Student: The target is a VOC domain-containing protein from Actinomycetes, with the sequence MAPDVPVPGALPYLTVRRGVEAIEWYSKVFGAEVVGEPIVMDDGRVGHAELRLPTGMIYLAEEFPEMGLTAPESGSTSVSLMLSVDDPDAVLVGARDAGGTVERWISEGHGHRNATLIDPFGHRWMLVGPTDPAASA
The starting minibinder is MKYPKLKIEIEKDSDGVDTIKYKLTIYDEDGNSIVFSGTIKTKDLERALRKIYYFVMNILSYA

Predicted structure:
């Protein structure tokens, strides 16, 4: 399905608190890979980073309140980022154990397992995966 | 800020191979400035400059 119809899509550009920590969290929890060298300022803030997710890509930058660029309060955004994962149960537990908040635990519908979490940097994610994680391997 | 003035300085790090230093100065309409600076290790200058461009465009959208 997805490989046969490449559709240009929006690329999320997230504003986060604690940018270096956020990169590490997404790498640990979502298996994100950092693409190239992030722009990390002398003061330690992340100016720009590019992360390849298992089924997508995001950009992120740390907040710069002096320029009016601020990260969201926990879960206050109206956007949910959908992420396809092989094992949504394992990812959800890993996210919680790494400081995320479970908003909606695993439920099944239409052949998929779904959950919703809020990461420690204020963004909401919808995890979507197969009903049998071993079958997706 | 309607017409921000922007200065970008890029120089080779004196001690680094494939390393650049950058300094970005953004002036408001009153002449006050905010400075962002750092160092990038890269063999791909074009890619590094593109990342600096995205950084600049992101923060200037709020200036």
């Amino acid at each position: 399905m997805a490989p046969d119809v490449p559709v240009p899509g929006a690329l999320p550009y997230l504003t986060v608190r604690r940018g270096v920590e956020a990169i590490e969290w997404y790498s640990k929890v979502f298996g994100a890979e950092v693409v190239g060298e992030p722009i990390v300022m002398d003061d330690g803030r992340v100016g720009h980073a590019e992360l390849r997710l298992p089924t997508g890509m995001i950009y992120l930058a740390e907040e710069f309140p002096e320029m009016g660029l601020t990260a969201p309060e926990s879960g206050s955004t109206s956007v949910s980022l959908m992420l396809s994962v092989d094992d949504p149960d394992a990812v959800l537990v890993g996210a919680r154990d790494a400081g995320g908040t479970v908003e909606r635990w695993i439920s099944e519908g239409h052949g998929h397992r779904n959950a919703t979490l809020i990461d420690p940097f204020g963004h909401r994610w919808m995890l979507v995966g197969p009903t049998d994680p071993a079958a997706s391997a | 800020m309607k017409y921000p003035k922007l200065k970008i300085e890029i120089e080779k790090d004196s001690d680094g191979v494939d390393t650049i230093k950058y300094k970005l100065t953004i002036y408001d309409e009153d002449g006050n400035s905010i400075v962002f600076s750092g160092t990038i290790k890269t063999k791909d200058l074009e890619r590094a400059l593109r990342k600096i461009y995205y950084f600049v465009m992101n923060i200037l959208s709020y200036a």

Tutor: The structures and binding effects we discuss are computed, and however plausible, none has been measured.

Student: What does Ile26Met + Asn58Ser do to the starting binder?

Tutor: The pair is predicted to be harmful. Originally, the binder's Ile26, on its second strand, rests against target Met67, and its helical Asn58 against target Tyr13. The variant has no reliable placement on the target, and we cannot tell which substitution is responsible. The starting design remains the incumbent, our best so far.

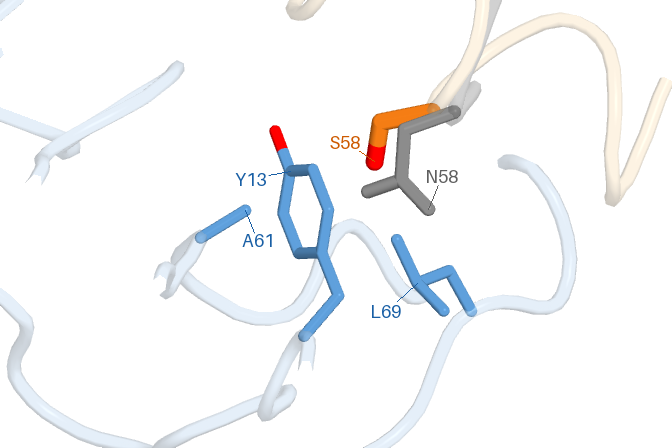
Asn58Ser near target Tyr13, Ala61 and Leu69, with the old side chain gray, the new one orange and target residues blue. The close-ups each come from a single predicted structure, whose polar contacts are dashed; the text goes by what most predictions agree on, which may be fewer bonds.

Student: How about Lys51Tyr?

Tutor: Computed binding goes up sharply. In the binder's helix, Lys51 hydrogen-bonds to the backbone of target Val35 and Glu37 and touches Ile39 and His48. Tyrosine keeps the Val35 bond, lies against target Gly36, Glu37, Ile39, His48 and Glu50, and hydrogen-bonds to Glu50. Its broad ring probably fills this site better while still offering a polar tip. Elsewhere, binder Arg50 gains a salt bridge to target Glu50, binder Arg47 meets Gly36, and binder Tyr3 meets Met67. This becomes the incumbent.

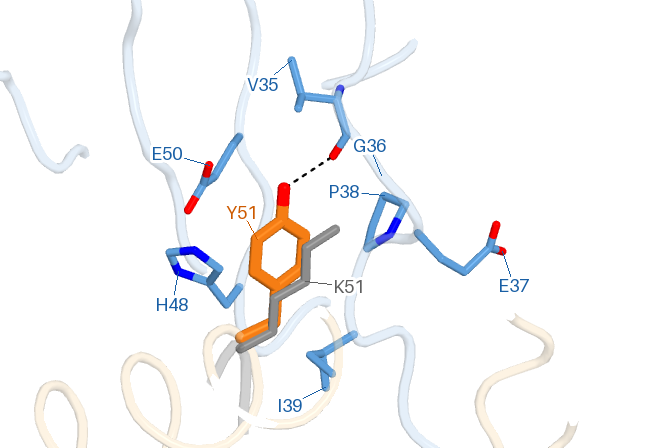
Lys51Tyr with target Val35, Gly36, Glu37, Ile39, His48 and Glu50.

Student: And Ile59Leu, further along the helix?

Tutor: Predicted affinity is essentially unchanged. Both side chains sit against target Phe64 and Met67, so this greasy patch seems to accept either shape. The incumbent keeps Ile59.

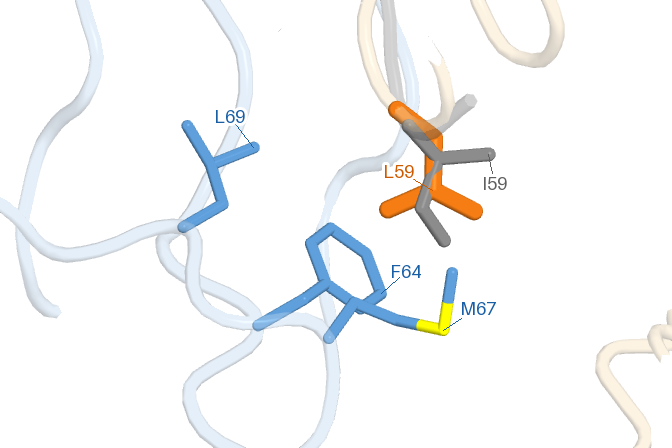
Ile59Leu beside target Phe64, Met67 and Leu69.

Student: What happens with Thr39Lys?

Tutor: It is predicted to be harmless, though no gain. On the binder's third strand, threonine only grazes target Asp42, and lysine only grazes target Val40. Binder Ile59 loses touch with target Met67, at no apparent cost. Thr39 stays.

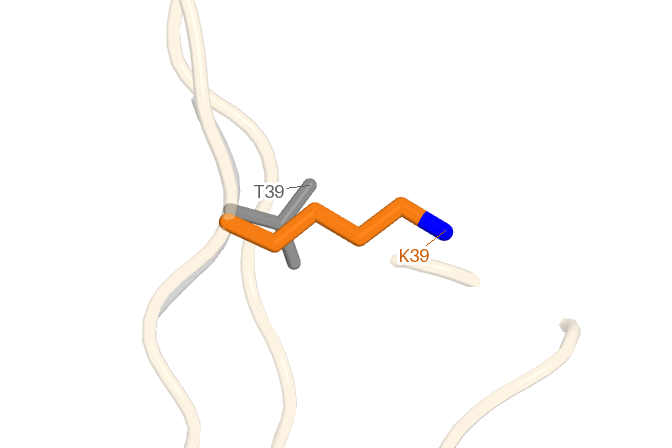
Thr39Lys, with no target residue near enough to draw.

Student: What about Lys41Ile?

Tutor: Computed binding goes down. This binder loop position just brushes target Glu37 with either side chain, so the contacts don't explain the drop. We keep Lys41.

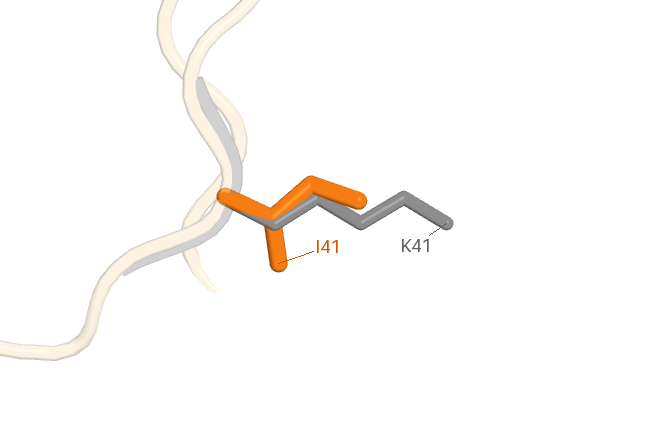
Lys41Ile, with no target residue close enough to show.

Student: How does Tyr22Phe fare?

Tutor: Predicted affinity increases. Tyr22, on the binder's second strand, leans on target Ile39, while phenylalanine reaches both Ile39 and Met41. Removing the hydroxyl plausibly suits these nonpolar neighbors.

The third strand's contacts also change. Binder Thr39 gains a backbone-to-backbone hydrogen bond with target Val40, and binder Ser37 trades a hydrogen bond to Asp42 for packing, while keeping their backbone pairing. Binder Phe36 and Ile59 lose contact with target Met41 and Met67, respectively. Phe22 is carried forward.

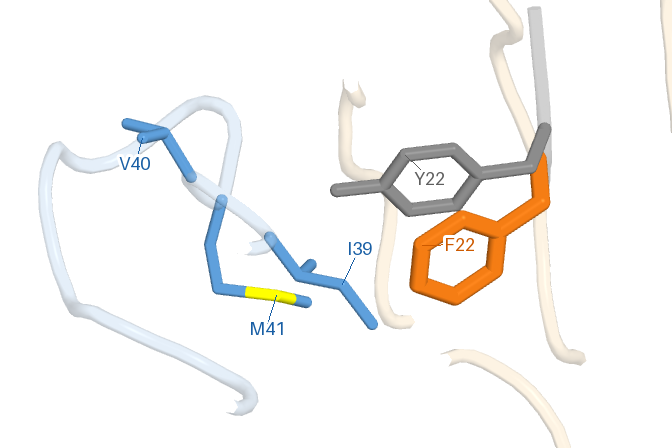
Tyr22Phe next to target Ile39, Val40 and Met41.

Student: What comes of Tyr62Lys + Ala63Gln?

Tutor: Together they are predicted to be helpful. In the binder's tail, Tyr62 covers target Gly68 and Leu69, whereas lysine retains only Leu69. Ala63 hardly reaches target Met67, but glutamine lies against it and hydrogen-bonds to its backbone. Binder Ile59 regains Met67 too, while binder Ile34 leaves target Glu66. The new bond is an appealing explanation, but this round cannot divide the credit. Both join the incumbent.

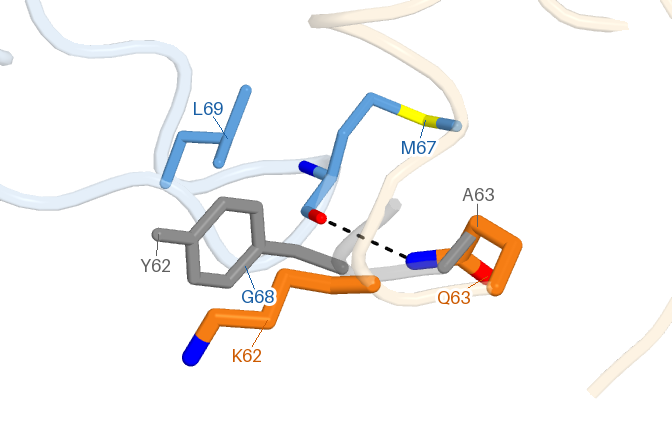
Tyr62Lys + Ala63Gln alongside target Met67, Gly68 and Leu69.

Student: What does Thr39Lys do in this incumbent?

Tutor: Here predicted affinity decreases steeply. Binder Thr39 now has a backbone bond to target Val40, and lysine holds no lasting contact. Binder Ile40 also loses target Glu37, and binder Phe55 loses target Ile39, although binder Ser37 recovers a bond to Asp42.

Threonine favors extended strands, so it may help hold the backbone in position. The Val40 bond was absent when lysine was tolerated earlier, which could explain the difference. Thr39 is retained.

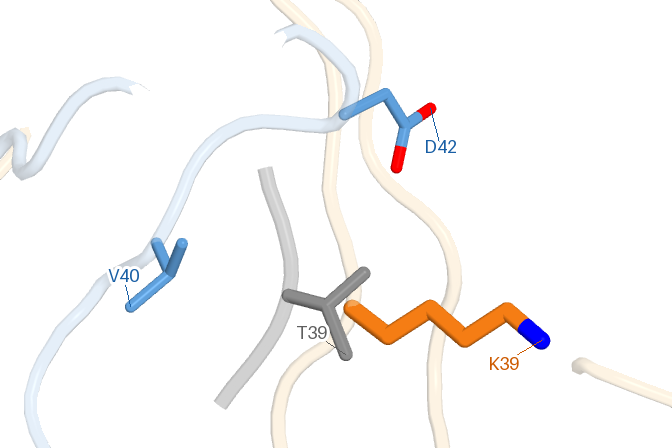
Thr39Lys near target Val40 and Asp42.

Student: And Glu46Asp + Tyr54Gly?

Tutor: That combination is predicted to be harmful. Both sit in the binder's helix, where neither acid at 46 keeps a target contact. Tyr54 presses against target His48 and Tyr59, while glycine only skims Tyr13 and His48. Losing the ring and loosening the helix with glycine are likely causes, though neither substitution is tested alone. The incumbent stands.

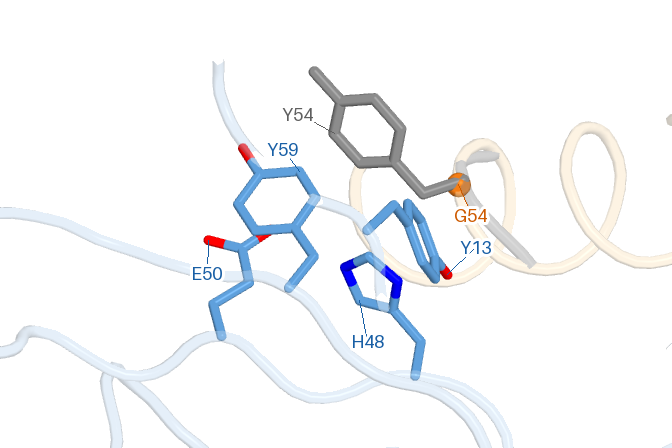
Tyr54Gly facing target Tyr13, His48, Glu50 and Tyr59.

Student: What is the effect of Gln63Leu?

Tutor: Computed binding goes down. Leucine still touches target Met67, but its side chain cannot hydrogen-bond to that backbone. Binder Tyr3 also loses Met67, and fresh contacts from binder Ile34 and Lys62 don't compensate. This suggests that glutamine's amide matters, so Gln63 stays.

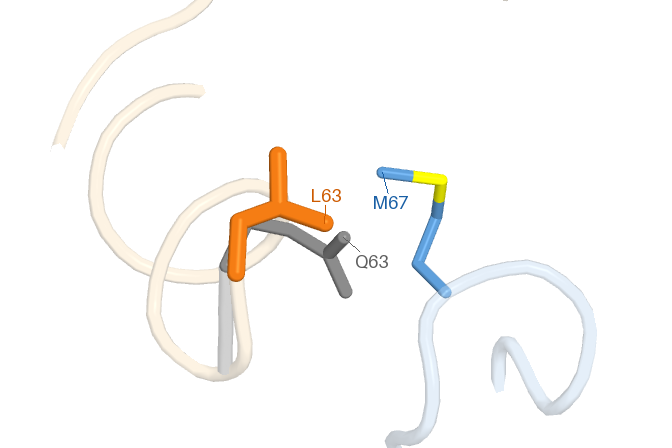
Gln63Leu against target Met67.

Student: What about Tyr51Lys?

Tutor: Predicted affinity decreases with this reversal. Lysine bonds to the backbone of target Val35 and Glu37 and still touches Ile39, His48 and Glu50, but the hydrogen bond to Glu50 disappears. So does the pairing of binder Thr39 with target Val40, despite new bonds from binder Ser37 and Lys62. Tyrosine is thus preferred in both backgrounds, and we keep it.

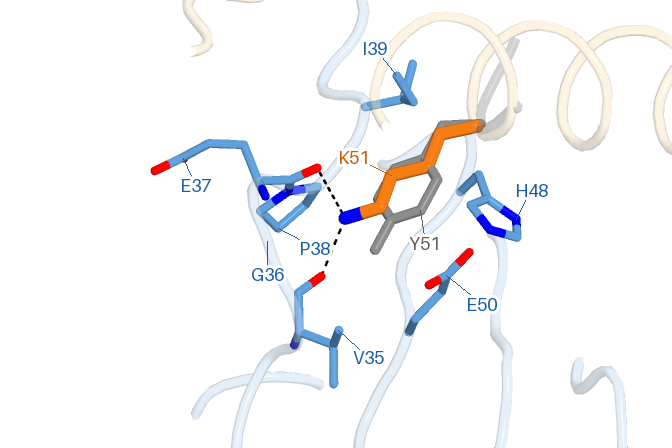
Tyr51Lys among target Val35, Glu37, Ile39, His48 and Glu50.

Student: How does Ser37Lys turn out?

Tutor: Computed binding holds about level. Either residue on the binder's third strand touches target Asp42 and pairs with it through the backbone, which probably explains the tolerance. Lysine forms no salt bridge with that acid. Ser37 remains.

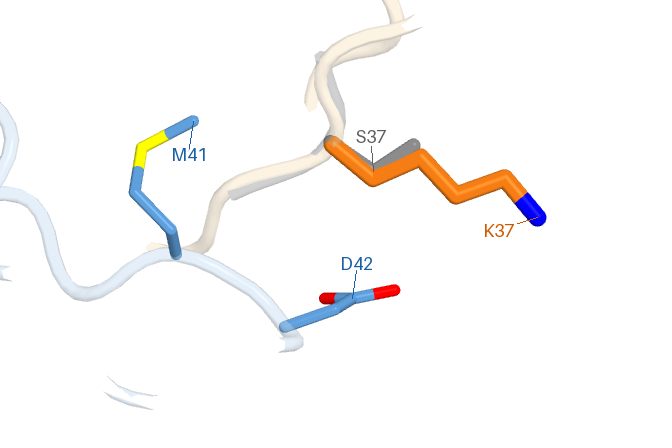
Ser37Lys beside target Met41 and Asp42.

Student: And Lys12Ile?

Tutor: It is predicted to be very harmful. Lys12, on the binder's first strand, has no persistent target contact, yet the variant cannot be placed with confidence. An effect on the binder's own fold is conceivable, but the contacts offer no explanation. We keep the lysine.

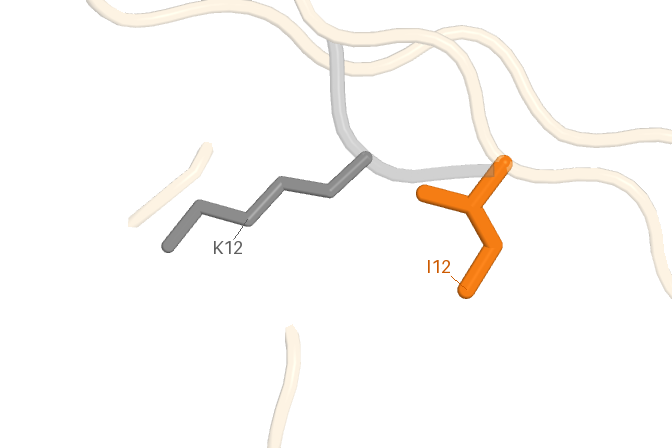
Lys12Ile laid onto the incumbent's pose, with no target residue near enough to draw.

Student: What happens with Tyr51Phe + Phe55Ile?

Tutor: Computed binding goes down a long way, and the pose becomes uncertain. Phenylalanine at binder position 51 lacks the hydroxyl available for bonding to target Val35 and Glu50. Isoleucine at 55 replaces a helix ring nestled among target Ile39, Met41, Gly47 and Phe64. Either loss could matter, and the incumbent takes neither substitution.

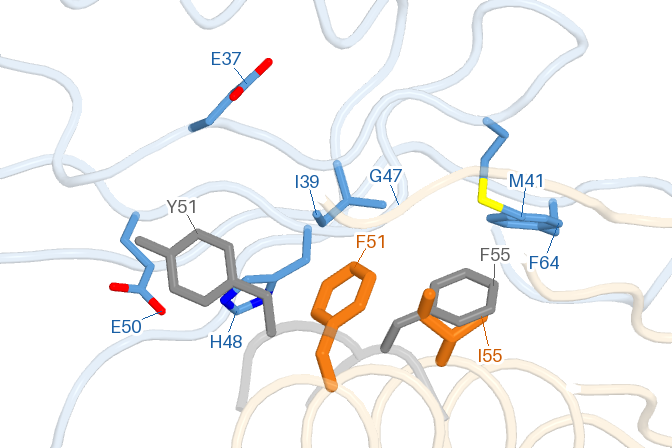
Tyr51Phe + Phe55Ile with target Glu37, Ile39, Met41, Gly47, His48, Glu50 and Phe64.

Student: How about Lys41Asn + Tyr54Phe?

Tutor: This pair is predicted to be harmless, with no clear benefit. Asparagine, like lysine, merely brushes target Glu37. Binder Phe54 preserves the packing on target His48 and Tyr59 and adds Tyr13, while binder Thr42 reaches Glu37 and binder Arg50 bonds to Tyr59. Alongside the glycine variant, this suggests that position 54 needs its ring more than its hydroxyl. The incumbent is unchanged.

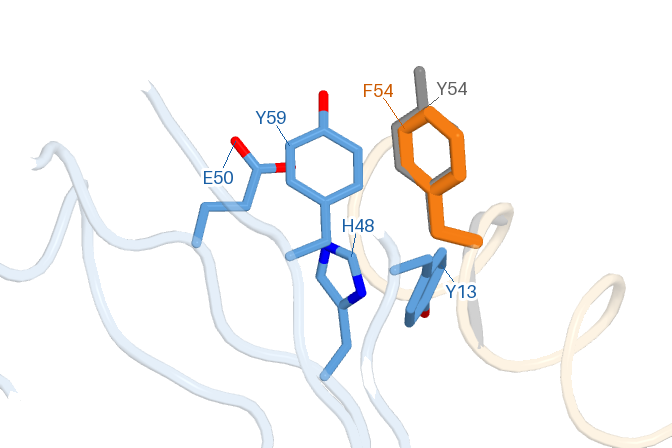
Tyr54Phe near target Tyr13, His48, Glu50 and Tyr59.

Student: What does Thr39Ile + Glu46Met do?

Tutor: Predicted affinity decreases greatly, and no dependable pose emerges. In the incumbent, binder Thr39 pairs with target Val40, while binder Glu46 has no stable contact. Isoleucine also favors strands, so if position 39 is responsible, strand preference alone isn't enough. The substitution at 46 could equally contribute. Neither is adopted.

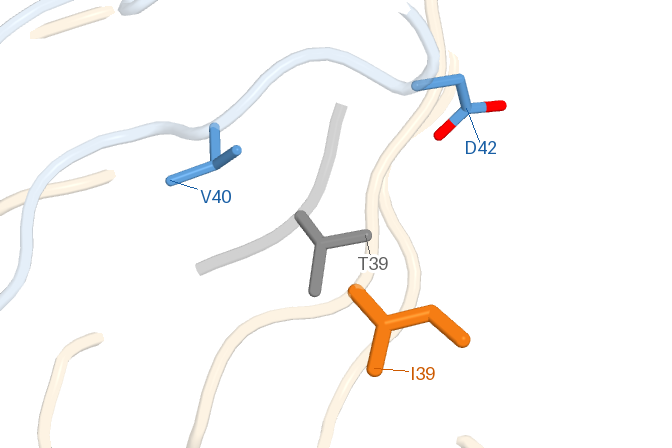
Thr39Ile laid onto the incumbent's pose, near target Val40 and Asp42.

Student: Which design is best overall?

Tutor: The one carrying Tyr22Phe + Lys51Tyr + Tyr62Lys + Ala63Gln. Its modelled interface is confident, and its predicted affinity is far above the start's. Its sequence is MKYPKLKIEIEKDSDGVDTIKFKLTIYDEDGNSIVFSGTIKTKDLERALRYIYYFVMNILSKQ

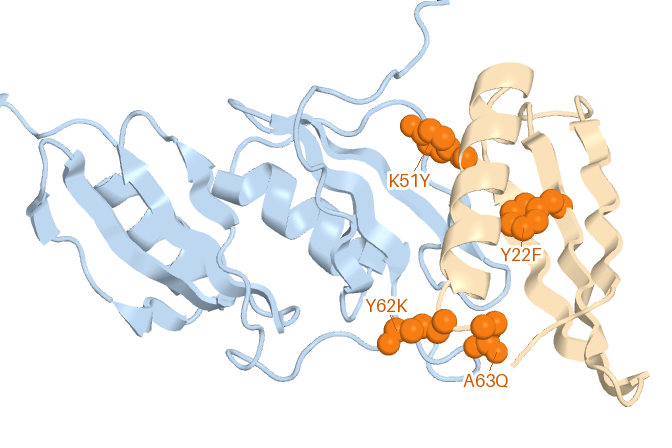
The final complex, with the target pale blue, the binder pale orange and side chains that differ from the start as orange spheres.

Student: So what does this target want from a binder?

Tutor: The predictions favor nonpolar packing edged by well-placed hydrogen bonds. Binder position 51 does best with tyrosine, spanning target Ile39 and His48 and bonding to Val35 and Glu50, with binder Arg50 pairing with that same acid. Binder Phe22 and Phe55 cover target Ile39 and Met41, and an aromatic ring at binder 54 meets His48 and Tyr59. The target's Phe64 and Met67 patch takes hydrophobic side chains, including binder Phe36 and either isoleucine or leucine at 59, while binder Gln63 bonds to Met67's backbone.

The predictions also favor backbone pairing with target Val40 and Asp42, through threonine at binder 39 and serine or lysine at 37. They argue against lysine at binder 51, or at 39 once that pairing exists, against leucine at 63, and, less directly, against removing the rings at 54 and 55. Isoleucine at binder 12 or 41 is also best avoided, although those positions make little or no contact with the target.